Engineer: The target is the Toprim domain of recombination protein RecR from Campylobacter jejuni, and the binder is a nanobody.

Target sequence: NILCIVESPKDILTLEESQSYNGLYFVLDELNEEKLEKLKQIILKLNISELIFALTHSINSDATIFFIEDKFKGLNLTFSKIAQGIP

Starting nanobody, numbered sequentially along its chain: QLQLVESGGGLVQAGGSMRLSCAASGSFSDNTMGWHRQAPGKQRELVAAIEGGSTYYDDSVKGRFTISRDNTKNTVYLQMNSLKVEDTAVYYCARAVYSDYLWKSYWGQGTQVTVSS

Computed backbone of the complex, before any changes:
């Protein structure tokens, strides 16, 4: 099972332009512990095995990705990125 | 199962106006809704979106198209004014729906808009 992480709900509609992914999304509009805990609960409950990051709207996206990868490294996840909106 | 039904498309003369409607079955707590279009041989493009009270428009349609929403009818509209031949496309309604921290996108079947010179 796959979960795509985006920064805003509008990004979902933008990403769908490519028609490359049509599954579940999680909106991480800010990095806070409550949202990360909910993300963990979803990963476990739905047996998510892959996280796709589509966080290219923020200058800090790489730092956010590294943080999440480190926080969740014990969950047997594959991490992938989709380039979104390269300036 | 959530269904999106577009209506209002058809043939219109350049300079004319047309209003597209997109009705959704079911009710969800949060929504982002939008319109995409795809002209023959072109990539699908986001034309307009509405998220809460905020709107987005592609530069090619700013000042001519207006997106609006009637939450009591679970319907989004696209008012298209000053239509150009270049606006000819299949227009798709799209909706990003929130439930319990997860989002999923839904798409309509599309409605043809043809602008004649």
């Amino acid at each position: 099972n796959i979960l795509c992480i985006v920064e805003s709900p509008k990004d979902i509609l933008t990403l769908e332009e490519s028609q490359s992914y049509n599954g579940l999304y999680f909106v991480l509009d800010e990095l806070n512990e409550e949202k990360l805990e909910k993300l963990k609960q979803i990963i476990l409950k739905l047996n998510i095995s892959e996280l796709i990051f589509a966080l290219t709207h923020s200058i800090n996206s790489d730092a956010t990705i590294f943080f999440i990868e480190d926080k969740f490294k014990g969950l047997n996840l594959t991490f992938s990125k989709i380039a979104q909106g390269i300036p | 199962q959530l269904q999106l039904v577009e209506s209002g498309g058809g043939l219109v003369q350049a300079g004319g106006s047309m209003r597209l409607s997109c009705a959704a079955s079911g009710s969800f707590s949060d929504n982002t809704m939008g319109w995409h279009r795809q002209a023959p041989g072109k990539q699908r493009e986001l034309v307009a979106a509405i998220e809460g009270g905020s709107t987005y428009y592609d530069d090619s349609v700013k000042g001519r198209f207006t997106i609006s929403r009637d939450n009591t009818k679970n319907t989004v509209y696209l008012q298209m004014n000053s239509l150009k031949v270049e606006d000819t496309a299949v227009y798709y309604c799209a909706r990003a729906v929130y439930s319990d921290y997860l989002w999923k996108s839904y798409w309509g079947q599309g409605t043809q808009v043809t602008v004649s010179s």

Where is the site?

Analyst: It spans the target's helical residues from P9 to S18, the strand from L24 to V27, and a helical surface including K38 and I42. The structures and binding effects here are all computed, not measured. Swaps are always in the nanobody, and each round starts from the incumbent, the best design so far.

Engineer: Is the L102->K, W103->M, K104->H variant a stronger predicted binder than the start?

Analyst: No, far weaker. In CDR3, L102 originally rests against target I42, while W103 touches target P9, I12, Y25 and V27. The variant has no reliable pose, plausibly because it gives up hydrophobic packing.

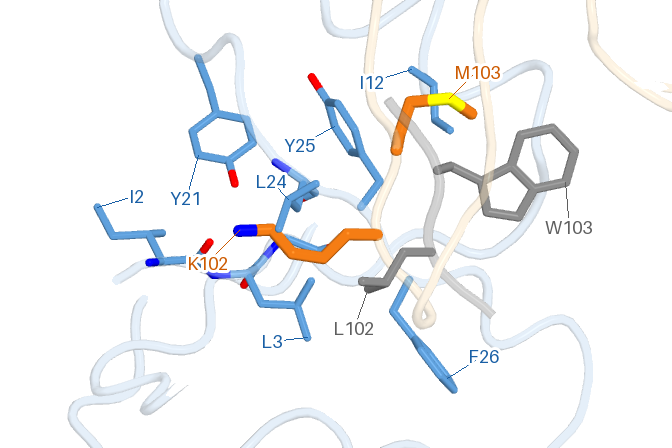
W103->M and L102->K are overlaid on the earlier pose near target I12 and Y25, with old side chains gray, new ones orange and target residues blue. Dashes in these pictures mark polar contacts in a single prediction; a bond that most other predictions lack is treated as absent in the text.

Engineer: Is T32->Y, A96->Y, Y101->E predicted to bind more strongly?

Analyst: No, it appears to bind far more weakly, with no dependable pose. Small T32 in CDR1 and A96 in CDR3 lie against the target's P9 helix, where tyrosines may not fit. The swap at 101 also removes a ring from beside target K38.

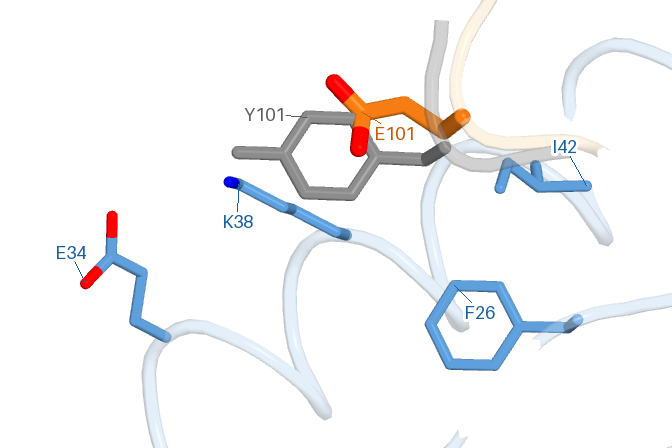
Y101->E is shown near target E34 and K38.

Engineer: Is Y101->L with W103->Y expected to bind worse?

Analyst: No, about equally. L101 touches target K38 and I42. Y103 loses tryptophan's packing against target Y25 but keeps the backbone hydrogen bond to it and the other contacts, suggesting a smaller aromatic ring can serve.

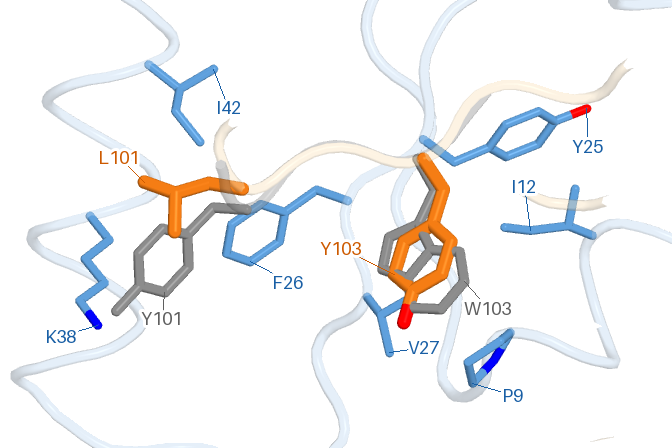
W103->Y and Y101->L appear with target Y25, V27 and K38.

Engineer: Is E51->K, Y56->D, S105->Y a stronger modelled binder than the incumbent?

Analyst: No, equivalent. CDR2 positions 51 and 56 let go of target P9 and K10. Y105 trades serine's hydrogen bond to target E16 for wider helix packing and a backbone hydrogen bond to target N22. Gains and losses may cancel.

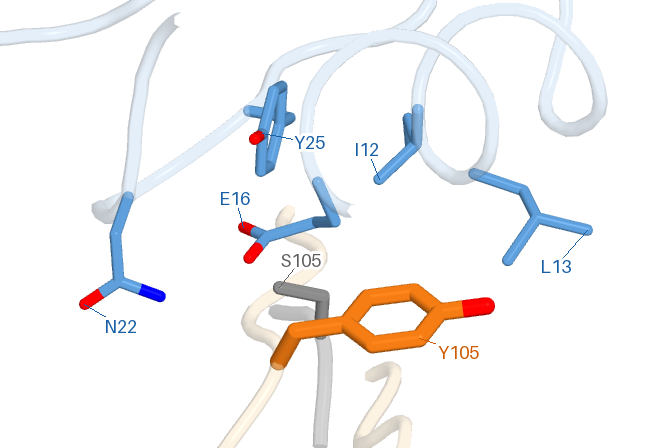
S105->Y is shown with target I12, L13 and E16.

Engineer: Is A49->W with Y56->Q predicted to bind more strongly?

Analyst: No, it appears comparable. A49 only grazes target L13, whereas W49 reaches target K10. Q56 drops its contact with that lysine, so one CDR2 ring may be standing in for another.

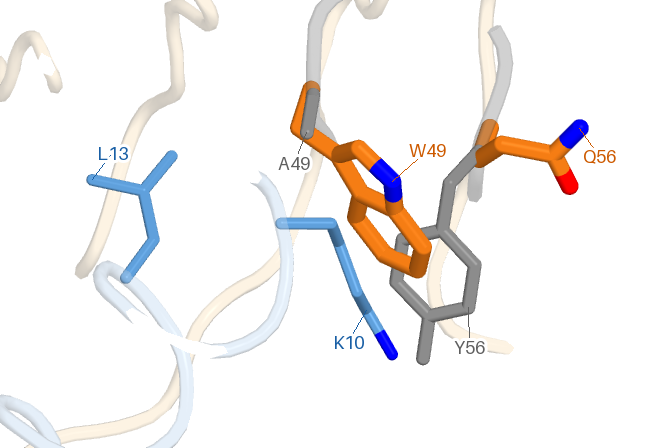
A49->W and Y56->Q appear with target K10 and L13.

Engineer: Is Y101->Q, W103->Y, K104->H expected to bind worse?

Analyst: Yes, worse. Q101 only brushes target K38, though H104 gains contact with target L24. Y103 makes the same contacts as in the round with L101, which points toward the swaps at 101 or 104 without separating them.

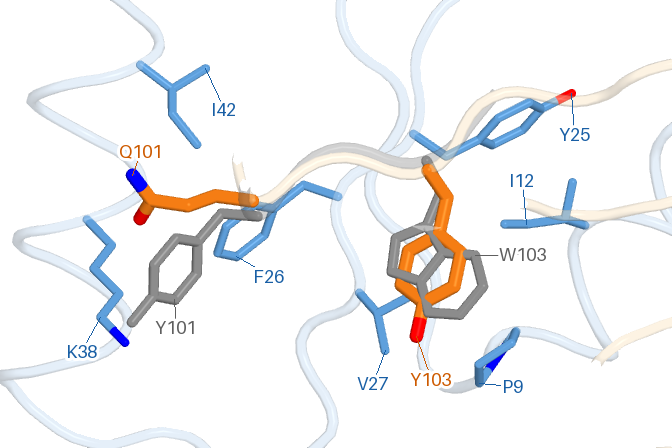
W103->Y and Y101->Q are shown with target Y25, F26 and K38.

Engineer: Does F28->Y, S29->I, N31->Y make a stronger predicted binder?

Analyst: No, an equivalent one. These CDR1 positions have no lasting contact with the target before or after.

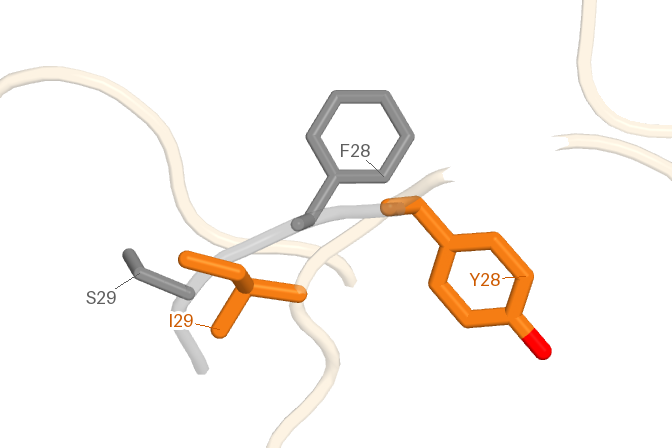
F28->Y and S29->I appear with no target residue close enough to draw.

Engineer: Is D100->L with S105->D predicted to bind more strongly?

Analyst: No, far more weakly, and no reliable pose emerges. D100 has no steady partner to lose, but S105 hydrogen-bonds to target E16. Aspartate there would put two negative charges together, a likely source of repulsion.

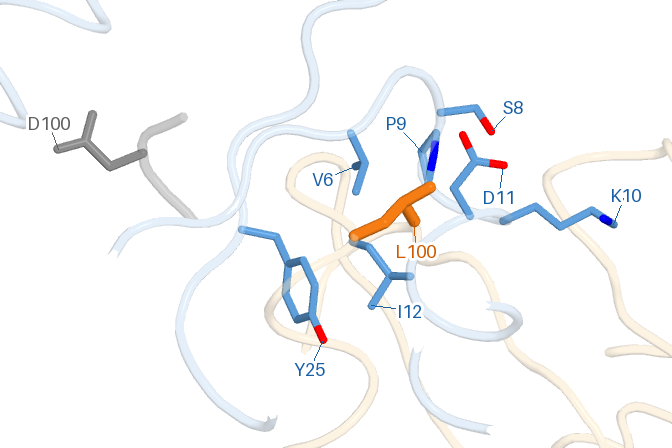
D100->L is overlaid on the earlier pose, with target P9, K10 and I12.

Engineer: Is G34->L with W103->V expected to bind worse?

Analyst: Yes, far worse, with no convincing placement. G34 in CDR1 skims target L13, so leucine may crowd it. Valine is probably too short to bridge the target's helix and strand as W103 does.

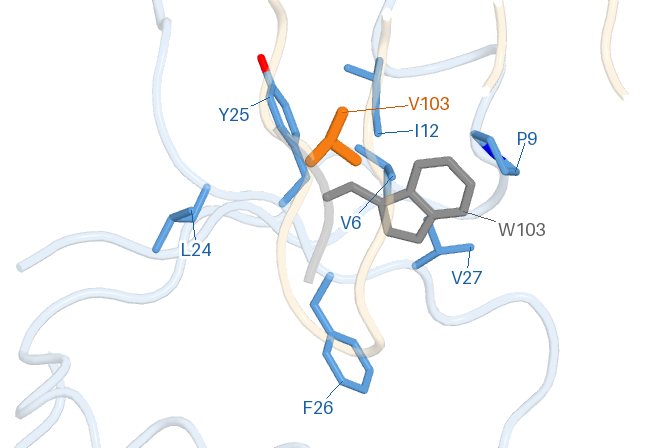
W103->V is overlaid on the earlier pose near target P9, I12 and Y25.

Engineer: Is Y101->W with S105->V a stronger modelled binder than the incumbent?

Analyst: Yes, stronger, and it becomes the incumbent. Where tyrosine touches only target K38, W101 also covers F26, E34 and K35, as a broad ring can lie along both aromatic rings and the carbon stems of charged residues. V105 stays against target E16 without serine's hydrogen bond. Framework Q43 and R44 gain hydrogen bonds to target E17 and Q19, respectively. Either swap could be responsible.

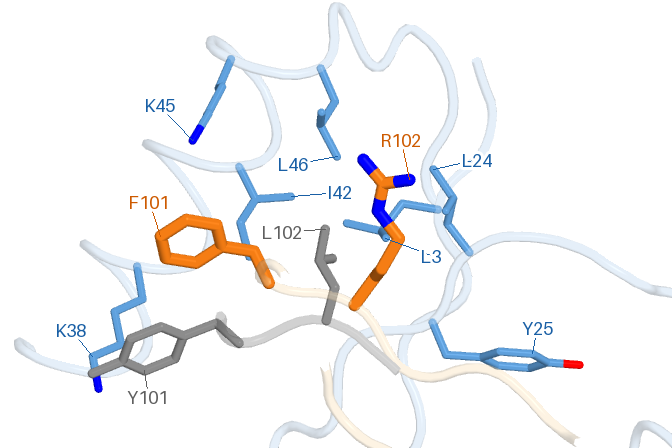
L102->R and Y101->F appear with target K38 and I42.



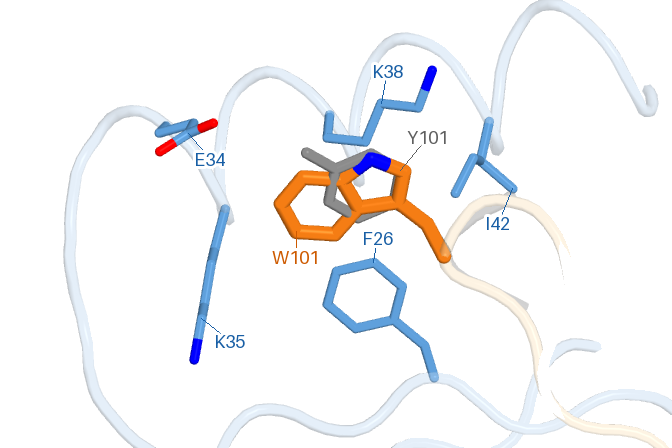
Y101->W appears with target F26, E34, K35 and K38.

Engineer: Go back one round, to the variant made from the starting design just before that one. Is Y101->F with L102->R predicted to bind more strongly than the start?

Analyst: No, far more weakly, with no dependable pose, so neither swap is kept. Phenylalanine removes only a hydroxyl near target K38. Arginine puts a charge where leucine meets hydrophobic target I42, which seems the likelier problem.

Engineer: Returning to the incumbent with W101 and V105, is A96->S, D100->Y, L102->V expected to bind worse?

Analyst: Yes, far worse. Polar S96 loses alanine's contact with target I12. V102 still meets target I42, which Y100 merely grazes, and W101 loses target F26 and K35. The loop may sit less snugly overall.

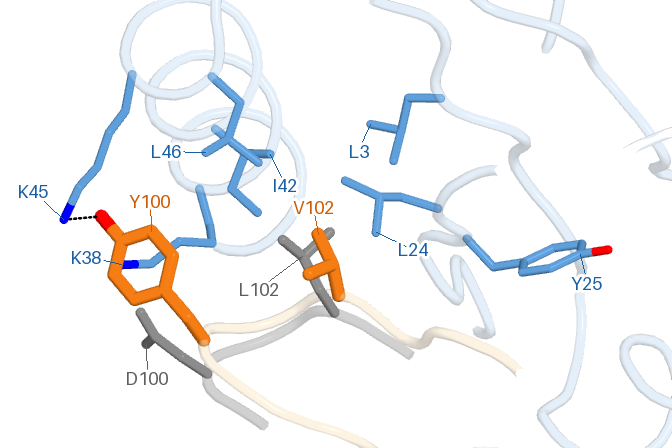
L102->V and D100->Y are shown with target L24, K38 and I42.

Engineer: Is A49->M, E51->M, W101->I, V105->W a stronger predicted binder?

Analyst: No, far weaker, without a reliable pose. Methionine cannot reproduce E51's hydrogen bond to the target K10 backbone, isoleucine lacks W101's broad face, and W105 may crowd target E16. Any of these could contribute.

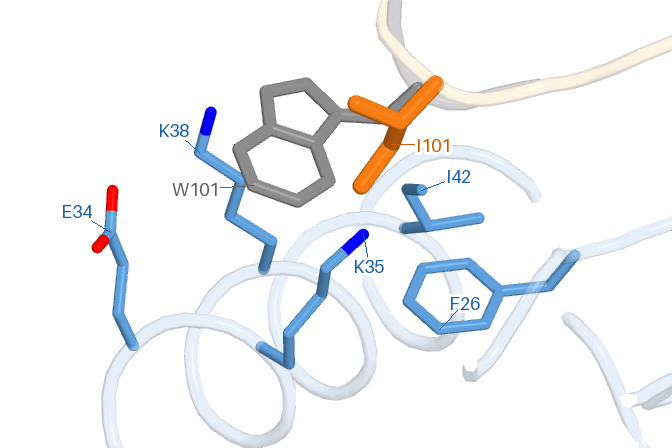
W101->I appears with target F26, K35 and K38.

Engineer: Is T32->E with W101->N predicted to bind more strongly?

Analyst: No, it appears comparable. N101 keeps only glancing contacts, while E32 retains target L13 and adds K10. An acid near that lysine might offset the lost ring.

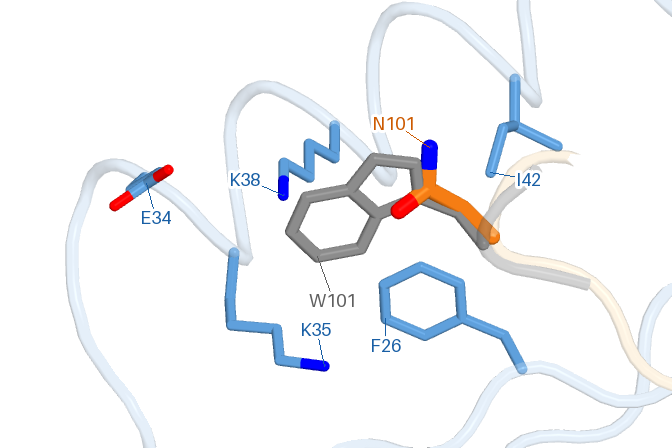
W101->N is shown with target F26 and K38.

Engineer: Is T32->I, M33->N, W101->Y, K104->R expected to bind worse?

Analyst: No, better, and all four swaps carry forward. I32 touches target P9 as well as L13, a hydrophobic pair that suits isoleucine. Y101 keeps target F26 and K38 but loses E34 and K35, while contacts at 33 and 104 are unchanged. Nanobody D100 gains a salt bridge to target K38, and V105 reaches target Y25. No single swap can be credited.

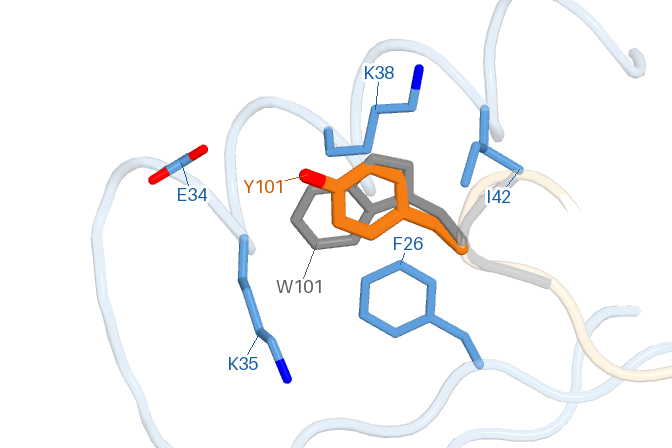
W101->Y appears with target F26, E34 and K38.

Engineer: Is I32->P with L102->Y a stronger modelled binder than this incumbent?

Analyst: No, far weaker. P32 keeps isoleucine's partners, and Y102 adds target L24 and L46 to I42. However, Y101 loses target F26, and D100's salt bridge moves from target K38 to K45. The bulkier ring may displace CDR3.

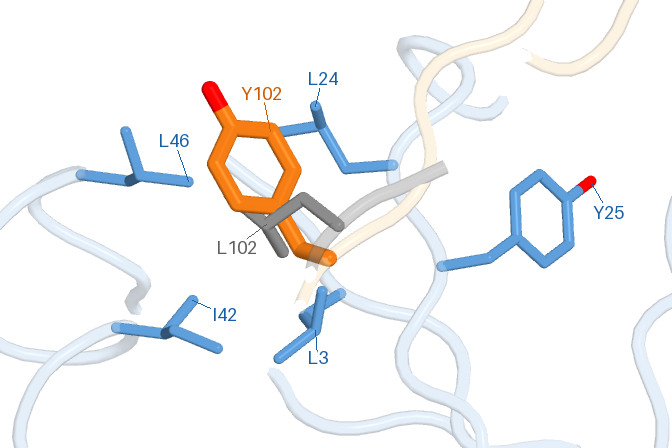
L102->Y is shown with target L24, I42 and L46.

Engineer: Is N33->M, E51->A, A94->L, W103->T predicted to bind more strongly?

Analyst: No, it appears far weaker. Positions 33 and 51 have little contact to lose, and L94 gains target L13 and E16. T103 retains target I12 and the backbone bond to Y25, but sheds packing against P9, Y25 and V27. That suggests the backbone bond cannot make up for the ring.

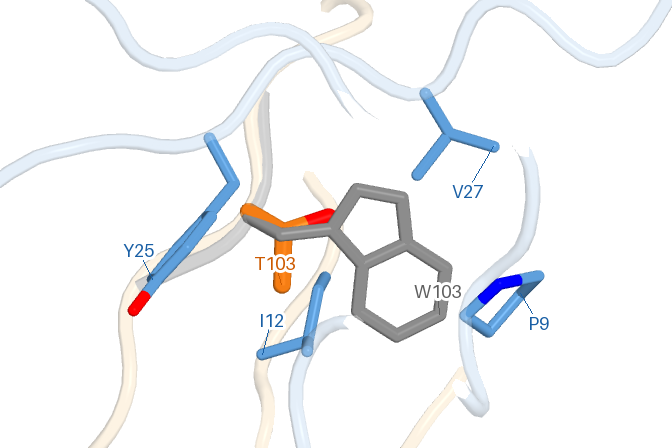
W103->T appears with target P9, I12, Y25 and V27.

Engineer: Is N33->M, D100->S, L102->Y expected to bind worse?

Analyst: Yes, far worse. Position 33 still skims target L13, but S100 forfeits the salt bridge to target K38. Y102 leaves target I42 for L24 and L46, and Y101 again loses target F26, consistent with a disturbed loop.

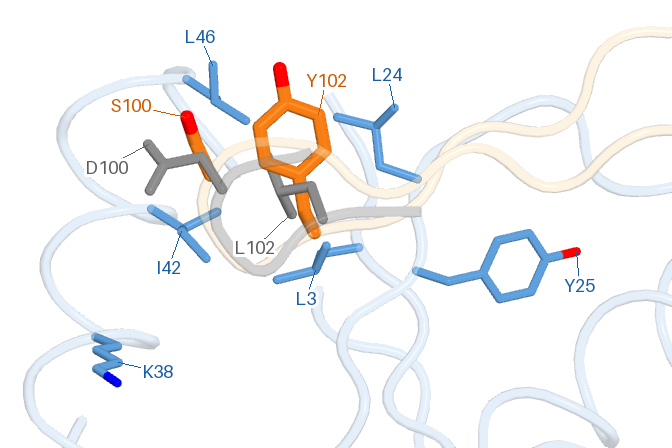
L102->Y and D100->S are shown with target L24, K38 and L46.

Engineer: Is D30->H, N31->Y, Y98->E a stronger predicted binder than the incumbent?

Analyst: Yes, stronger, and the swaps are kept. None of these positions steadily touches the target before or after, so their contacts don't explain it. The effect may be indirect: I32 and Y56 gain target K10 and E51 regains target P9, though framework H36 loses target E17.

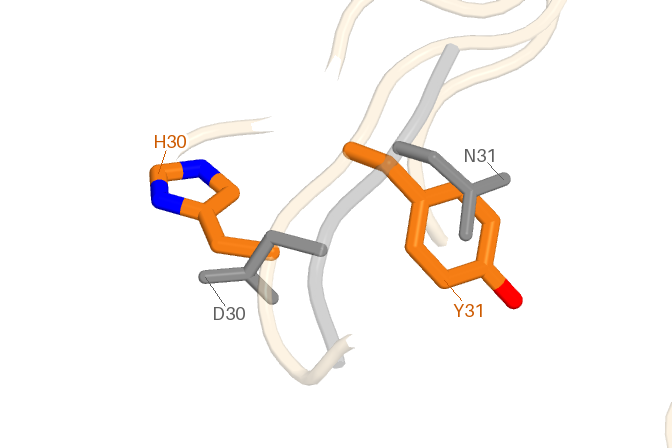
D30->H and N31->Y appear with no target residue near enough to draw.

Engineer: Which design comes out best overall?

Analyst: That one, which is predicted to bind far better than the start. It carries D30->H, N31->Y, T32->I, M33->N, Y98->E, K104->R and S105->V.

Final sequence: QLQLVESGGGLVQAGGSMRLSCAASGSFSHYINGWHRQAPGKQRELVAAIEGGSTYYDDSVKGRFTISRDNTKNTVYLQMNSLKVEDTAVYYCARAVESDYLWRVYWGQGTQVTVSS

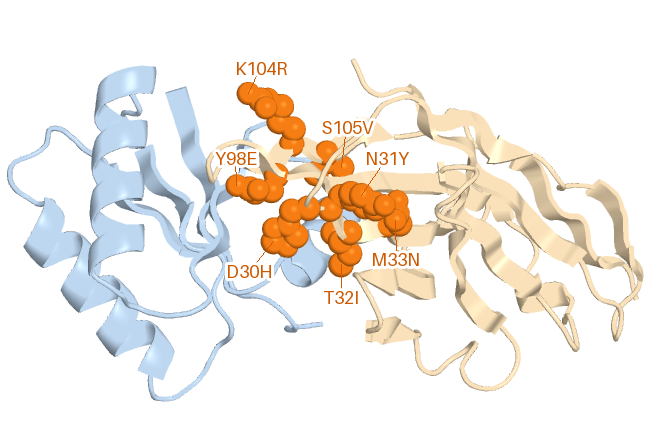
The final complex shows the target in pale blue and the nanobody in pale orange, with side chains that differ from the start as orange spheres.

Engineer: What does this target want from a binder?

Analyst: The predictions favor an aromatic ring at 103, preferably tryptophan, spanning the target's helix and strand while its backbone pairs with target Y25. They favor leucine at 102 against target L24, I42 and L46, tyrosine or tryptophan at 101 by target F26, and aspartate at 100 facing target K38. Along the target's P9 helix, nonpolar I32, A96 and V105 fit well, supported by hydrogen bonds from the nanobody's framework H36, R44, L46 and W107.

They disfavor nonaromatic residues at 103, charge or a different size at 102, an acid at 105, and replacing A96 or D100. Because the swaps come in groups, each of these preferences is an inference.